# Editing a minibinder against secondary thiamine-phosphate synthase

The target was a secondary thiamine-phosphate synthase enzyme, or possibly one domain of it. Its binding site brought together loops, strand residues and the first turns of two helices.

Target sequence: MLTQIEFSLSQRNRGFHLITNEIERNLPSLPEAGILHLFIKHTSAALTLNENADPDVQSDMSKIFDQLVKEREPYYDHTLEGSDDMPAHAKSTIAGVSLSVPITRGRLNLGIWQGIYLCEFRNRGGNRQIVATIIS

Starting minibinder, 63 residues: MEIRFKSEAAYRANFKKLPRTAFRFQNEDGVYTAKREDEATAEQLYAELEAVGVTDRSIYEIV

This is the structural model for those sequences.
Amino acid sequence: MLTQIEFSLSQRNRGFHLITNEIERNLPSLPEAGILHLFIKHTSAALTLNENADPDVQSDMSKIFDQLVKEREPYYDHTLEGSDDMPAHAKSTIAGVSLSVPITRGRLNLGIWQGIYLCEFRNRGGNRQIVATIIS
Amino acid sequence: MEIRFKSEAAYRANFKKLPRTAFRFQNEDGVYTAKREDEATAEQLYAELEAVGVTDRSIYEIV
Repeated sequence: MLTQIEFSLSQRNRGFHLITNEIERNLPSLPEAGILHLFIKHTSAALTLNENADPDVQSDMSKIFDQLVKEREPYYDHTLEGSDDMPAHAKSTIAGVSLSVPITRGRLNLGIWQGIYLCEFRNRGGNRQIVATIIS
Repeated sequence: MEIRFKSEAAYRANFKKLPRTAFRFQNEDGVYTAKREDEATAEQLYAELEAVGVTDRSIYEIV
């Protein structure tokens, strides 16, 4: 069985954001067992799994990525879309644009510490588009 | 049932007092919760919070 839906995430500011609940609210009923595949249809945002408990992980991840890929480096040729754009492309490639999450007993089988993150790398990224595919 | 902290400050001050292997935590979109992996009654959650020193019931609710 294969089910696929597309939906738009609520807008978030630049940073790392837990979105587990928003993802779950957009999903249809989950099978007893299967795989959820999530894909973000953008070149300047990403999806990842990281800690769900300590809010400092969200803020620290944002700071870490801003140090990894700085704005306005002299070797950037892609400069006409704002100073945050070329770094966002690079950050998106580093963090990744898809996730697979096992489905067990009708629920996402995340570890007790894991949440689903939107990595918003643009200052004005808007509503990000997700494709969710459920394979059972 | 689950514990909902009424503010980010209350959550930050207290979430680490709860056993890390027994609770799933959440801090998404201004909602700050801790939910046991197994089913728990409100009475069990109140008792567990008291046991770890979270005695001010005004900073949380059981939902």

Every structure and every effect on binding described here was computed by a model, not measured.

Initially, the binder's first helix lay against target residues A53 to D56. Its second strand met target N52 and the segment from L110 to Q114, and the following loop reached target L18 to E22. Each mutant was built on the baseline, the best design so far.

## 1. E28D

E28D left the predicted stability of the complex about the same, and the baseline stayed. Binder E28 had hydrogen bonded to the backbone of target T20, N21 and E22, where a helix begins. The shorter aspartate instead made a salt bridge with target R12 and a hydrogen bond to target H17, which may have offset those losses.

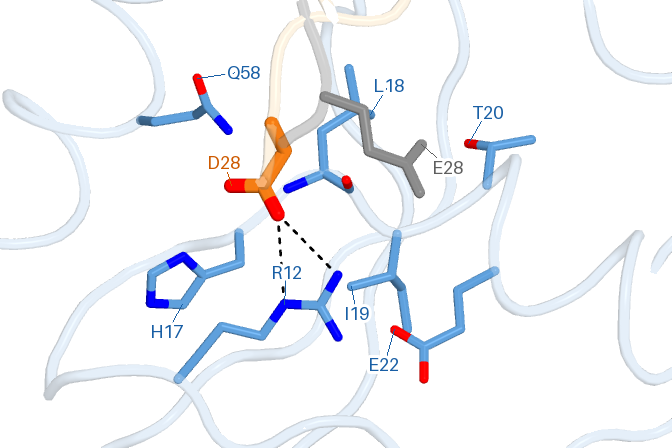
Binder edit E28D, with the old side chain gray, the new one orange, and target R12, H17, L18, T20 and E22 among the blue residues. The close-ups each come from a single predicted structure, whose polar contacts are dashed; a bond that most other predictions lack is treated as absent in the text.

## 2. N27M/E28H/D29Q

By the model, N27M/E28H/D29Q was far less likely to bind. It removed both acids from the binder loop, along with the asparagine that had hydrogen bonded to target N52, A53 and Q58. The mutant could not be placed reliably, so there were no new contacts to interpret.

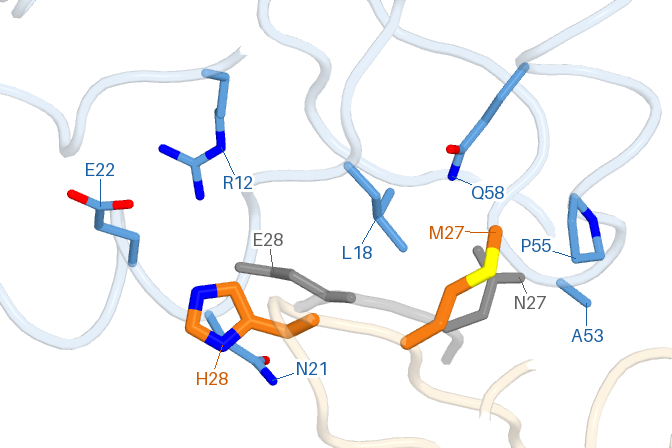
Binder edits N27M and E28H near target L18, N21, E22, P55 and Q58.

## 3. N27H

N27H was predicted to stabilize the complex and became the baseline. The asparagine's hydrogen bonds gave way to a ring resting against target L18, P55 and Q58, while binder E28 gained a salt bridge with target R12. Covering the nonpolar L18 may have helped, since exposed hydrogen bonds compete with water and can be cheap to give up.

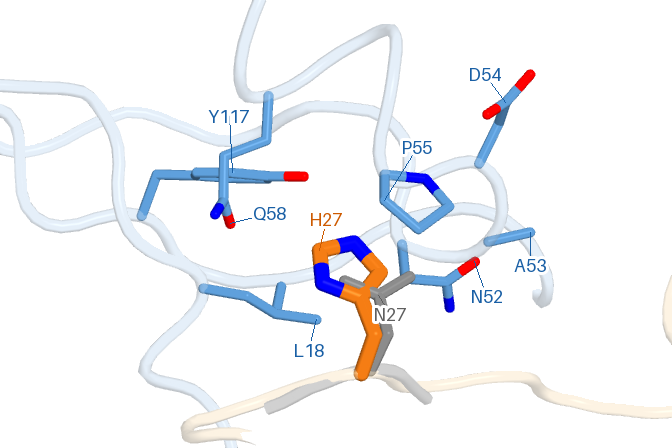
Binder edit N27H among target L18, N52, A53, P55 and Q58.

## 4. R20F/H27W

R20F/H27W made binding less likely in the model. Binder W27 touched the same target residues as histidine, and F20 still lay against target W113 but lacked the arginine's backbone hydrogen bond. Binder R24 lost contact with target L110 and I112, and binder E28 lost its salt bridge. One or both large rings may have shifted the binder.

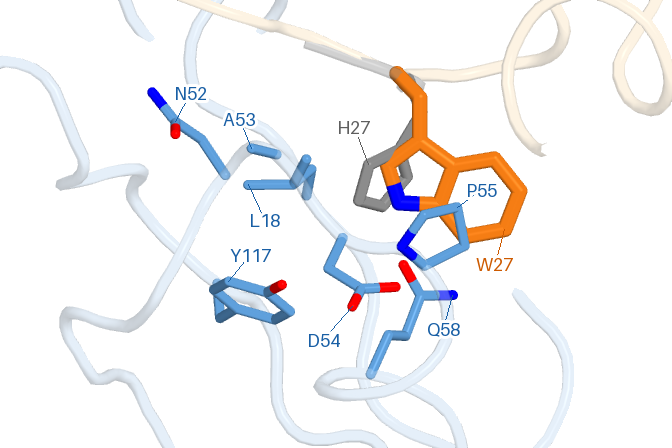
Binder edit H27W beside target L18, P55 and Q58.

## 5. R20M/F23L

With R20M/F23L, the complex was predicted to be more stable, and both edits were carried forward. Binder M20 kept the backbone hydrogen bond to target W113 but no longer packed against it. Binder position 23 only grazed target I112 before and after. These contacts did not explain the gain, and neither edit could be credited alone.

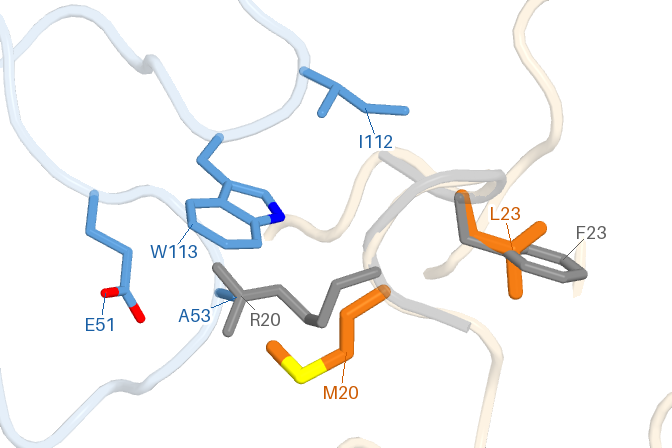
Binder edits R20M and F23L with target E51, A53, I112 and W113.

## 6. L23V/E28R/D29K

L23V/E28R/D29K was predicted to destabilize the complex greatly, and no dependable arrangement emerged. In the baseline, binder E28 sat at the start of a target helix, where backbone amides favor negative charge, and D29 paired with target R12. Reversing both charges probably spoiled that match, although L23V may have contributed.

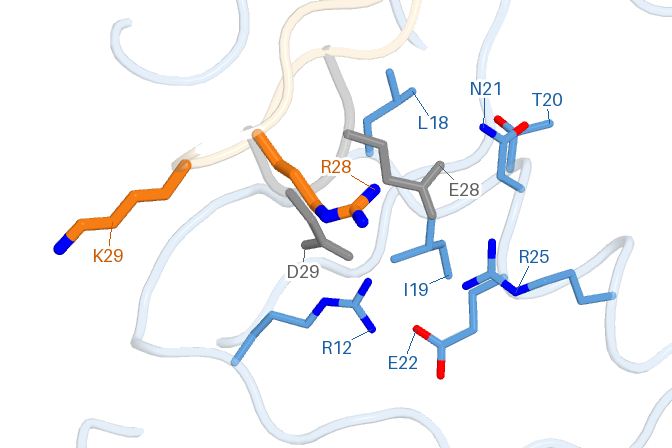
Binder edits E28R and D29K near target R12, T20, N21, E22 and R25.

## 7. F25W

The single edit F25W made the design far less likely to bind, by the model. Like phenylalanine, tryptophan made a backbone hydrogen bond to target N52 and touched A53, and it also reached target W113. Other contacts appeared nearby, but binder H27 came away from target L18. The larger ring may have disturbed the fit, though the contacts hardly explained so large a drop.

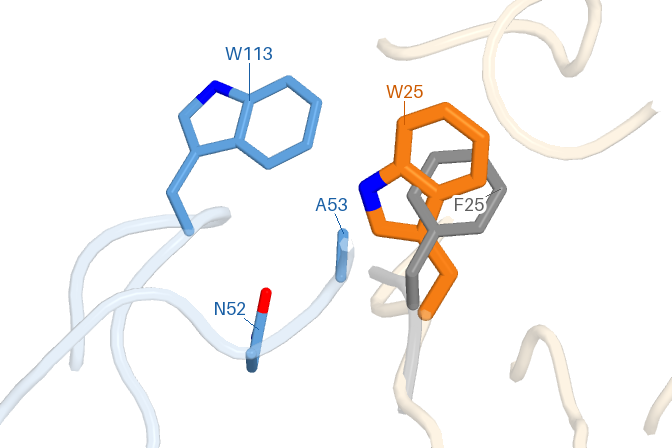
Binder edit F25W beside target N52, A53 and W113.

## 8. T21G/H27Y

Predicted stability fell with T21G/H27Y. Binder Y27 met target L18, P55 and Q58 just as histidine had, and binder position 21 remained at the fringe of target I112. The contacts offered no clear cause. Glycine may have loosened the loop, or tyrosine may have been too bulky.

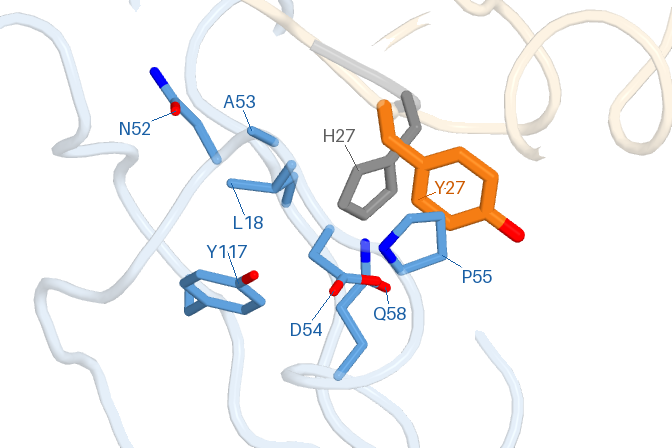
Binder edit H27Y with target L18, P55 and Q58.

## 9. R12Y/F15L

The model found R12Y/F15L strongly destabilizing. Binder R12 had formed a salt bridge with target D56, whereas tyrosine offered uncharged hydrogen bonds to D54 and D56. Binder F15 had covered target A53, D54 and P55, while leucine reached only A53. The lost charge pair, the thinner packing or both could have been responsible.

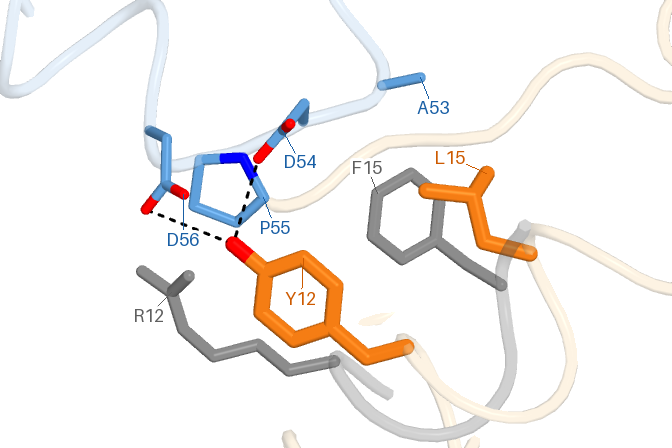
Binder edits R12Y and F15L against target A53, D54, P55 and D56.

## 10. M20R/E28D

M20R/E28D was less likely to bind, according to the model. Binder R20 packed against target W113 without the methionine's backbone hydrogen bond. Binder D28 again gave up the start of the target helix for a salt bridge with target R12. Since E28D alone had been neutral, the returning arginine was a plausible cause, but aspartate might also have suited this baseline less well.

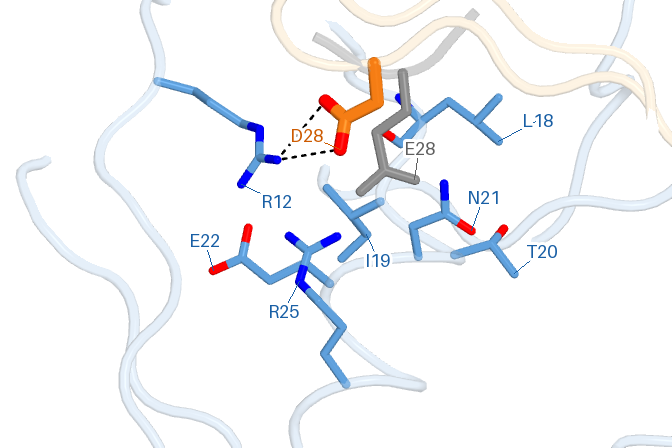
Binder edit E28D near target R12, L18, T20, N21 and E22.

## 11. F15G/R24S

A large predicted loss of stability followed F15G/R24S, and the binder's position became uncertain. Glycine removed the ring covering target A53 to P55 and may have weakened the binder's helix. Serine was probably too short to replace binder R24's hydrogen bonds to the backbone of target L110, G111 and Q114. The two effects could not be separated.

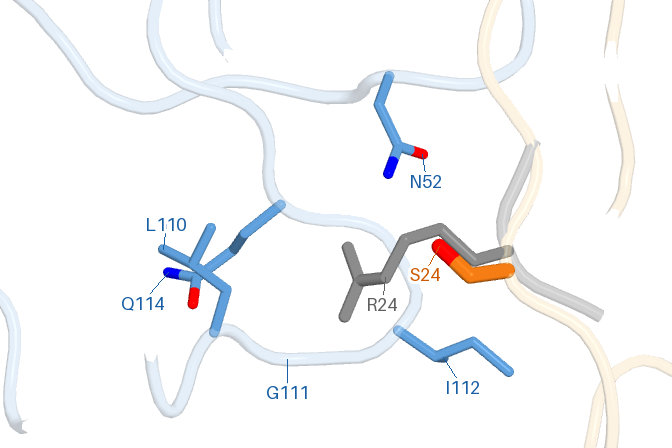
Binder edit R24S with target L110, G111, I112 and Q114.

## 12. Y11W/Q26M/H27R

Y11W/Q26M/H27R was much less likely to bind in the model. Binder W11 kept tyrosine's hydrogen bond to target A53, M26 remained peripheral, and R27 lay against target L18 and P55 while hydrogen bonding to Q58. However, the unedited binder R24 lost its contacts with target G111, I112 and Q114, suggesting that some of the cost arose away from the edits.

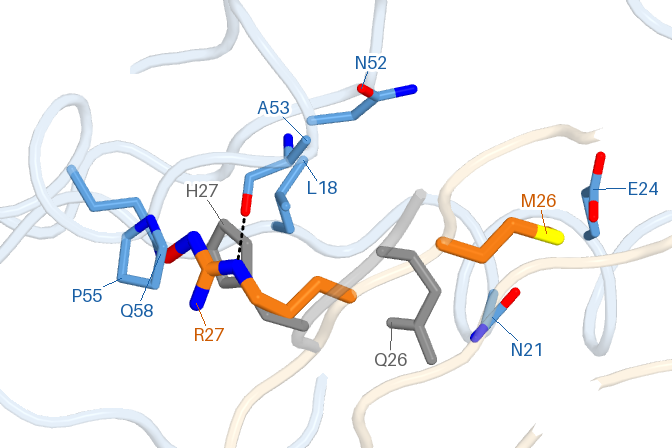
Binder edits H27R and Q26M near target L18, N21, E24, P55 and Q58.

## 13. M20Q

M20Q made no appreciable difference to predicted stability, so the baseline kept methionine. Glutamine rested against target W113 in place of making the backbone hydrogen bond. Apparently neither that bond nor a nonpolar side chain was essential here.

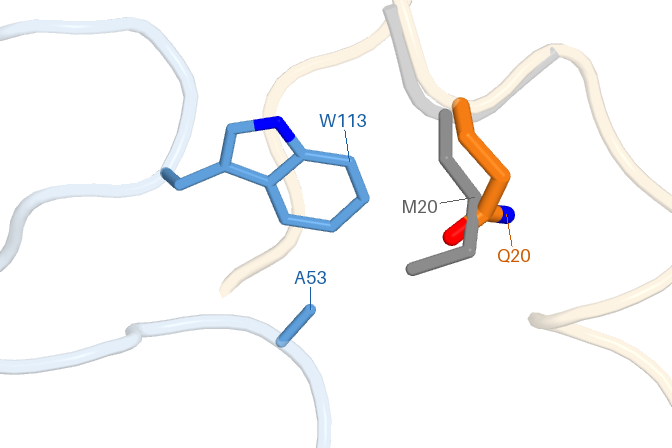
Binder edit M20Q beside target A53 and W113.

## 14. Y11P/F15W/K16R

Y11P/F15W/K16R was predicted to destabilize the complex severely, leaving no trustworthy binding geometry. The original binder residues had together engaged target A53, D54 and P55, with K16 supplying a salt bridge to D54. Proline may have broken the helix that carried them, though the other edits could also have hurt.

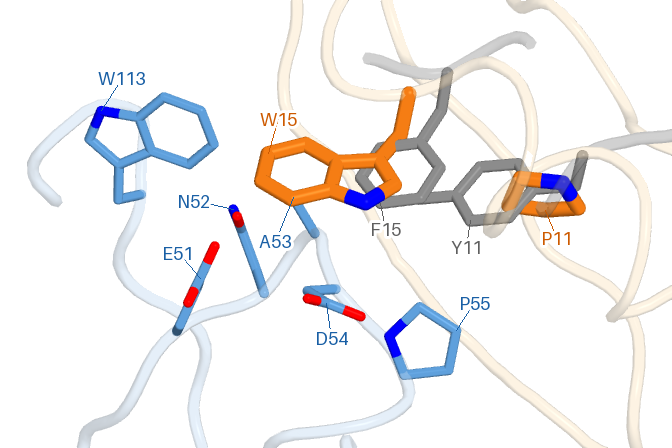
Binder edits F15W and Y11P with target A53, D54, P55 and W113.

## 15. Q26S/Y32F/V54I

By the model, Q26S/Y32F/V54I was more likely to bind, and it became the baseline. Binder S26, like glutamine, only brushed target L18, N21 and N52, while binder positions 32 and 54 made no lasting target contact. Binder E28 no longer sat close to the like-charged target E22. Less repulsion or better packing within the binder might have helped, but no edit was tested alone.

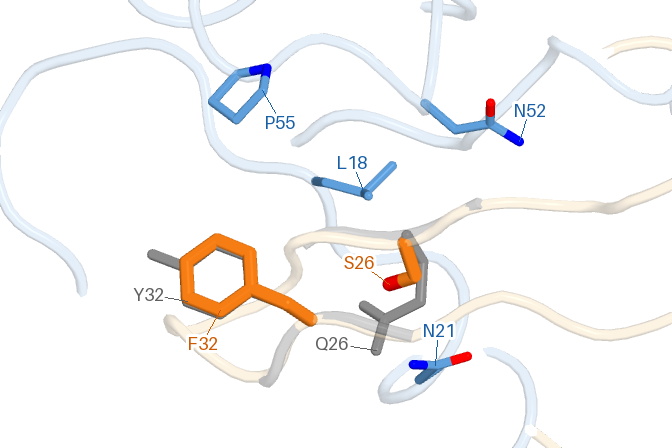
Binder edits Q26S and Y32F, shown with target L18, N21, N52 and P55.

## 16. E28Q

E28Q destabilized the modelled complex and was not kept. Glutamine preserved the packing against target L18, I19 and N21 and the hydrogen bonds to the T20 and N21 backbone, but lost the one to E22. Because aspartate had been tolerated in the starting design and this similarly sized amide was not tolerated here, negative charge probably mattered.

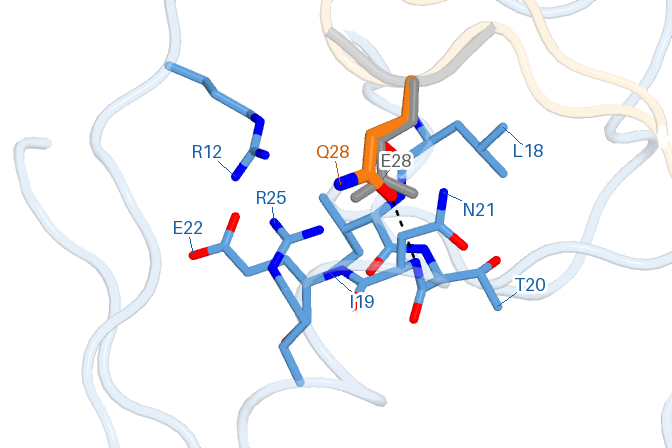
Binder edit E28Q near target L18, I19, T20, N21 and E22.

## What the target wants from a binder

The best design was mutant 15, carrying R20M/F23L/Q26S/H27 in its central stretch, the histidine coming from N27H, together with Y32F/V54I. By the model, it was far more likely to bind than the starting design, and its interface was predicted with confidence.

Final sequence: MEIRFKSEAAYRANFKKLPMTALRFSHEDGVFTAKREDEATAEQLYAELEAVGITDRSIYEIV

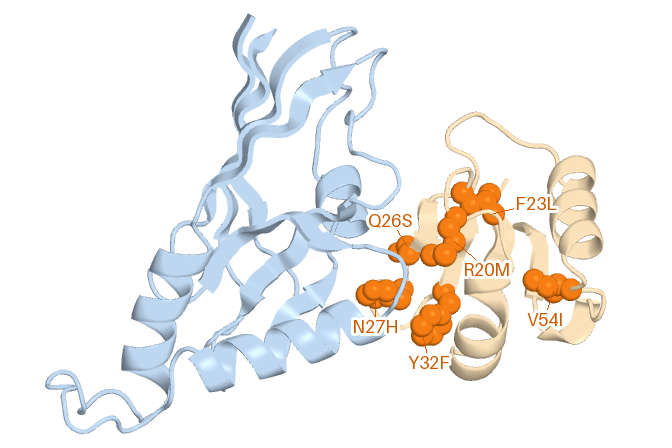
The whole final complex, with the target pale blue, the binder pale orange and side chains that differ from the start as orange spheres.

The predictions favored a binder helix with aromatic Y11 and F15 over target A53 to P55, and basic R12 and K16 paired with target D56 and D54. On the binder's strand, they favored keeping a long arginine at 24 to reach the backbone around target G111, and phenylalanine at 25 against target A53. In the binder's loop, they favored a compact histidine at 27 against target L18, P55 and Q58, an acid at 28 near the helix starting at target T20, and D29 facing target R12. Single edits supported the choices at binder positions 25, 27 and 28, while the others rested on contacts and combined edits. Binder position 20 accepted methionine or glutamine.

The predictions argued against tryptophan at binder position 25 and against neutralizing position 28. In combined edits, they also disfavored positive charges at 28 and 29, bulkier residues at 27, and replacing R24 or the helix's contact residues. Extra contacts did not by themselves improve predicted binding.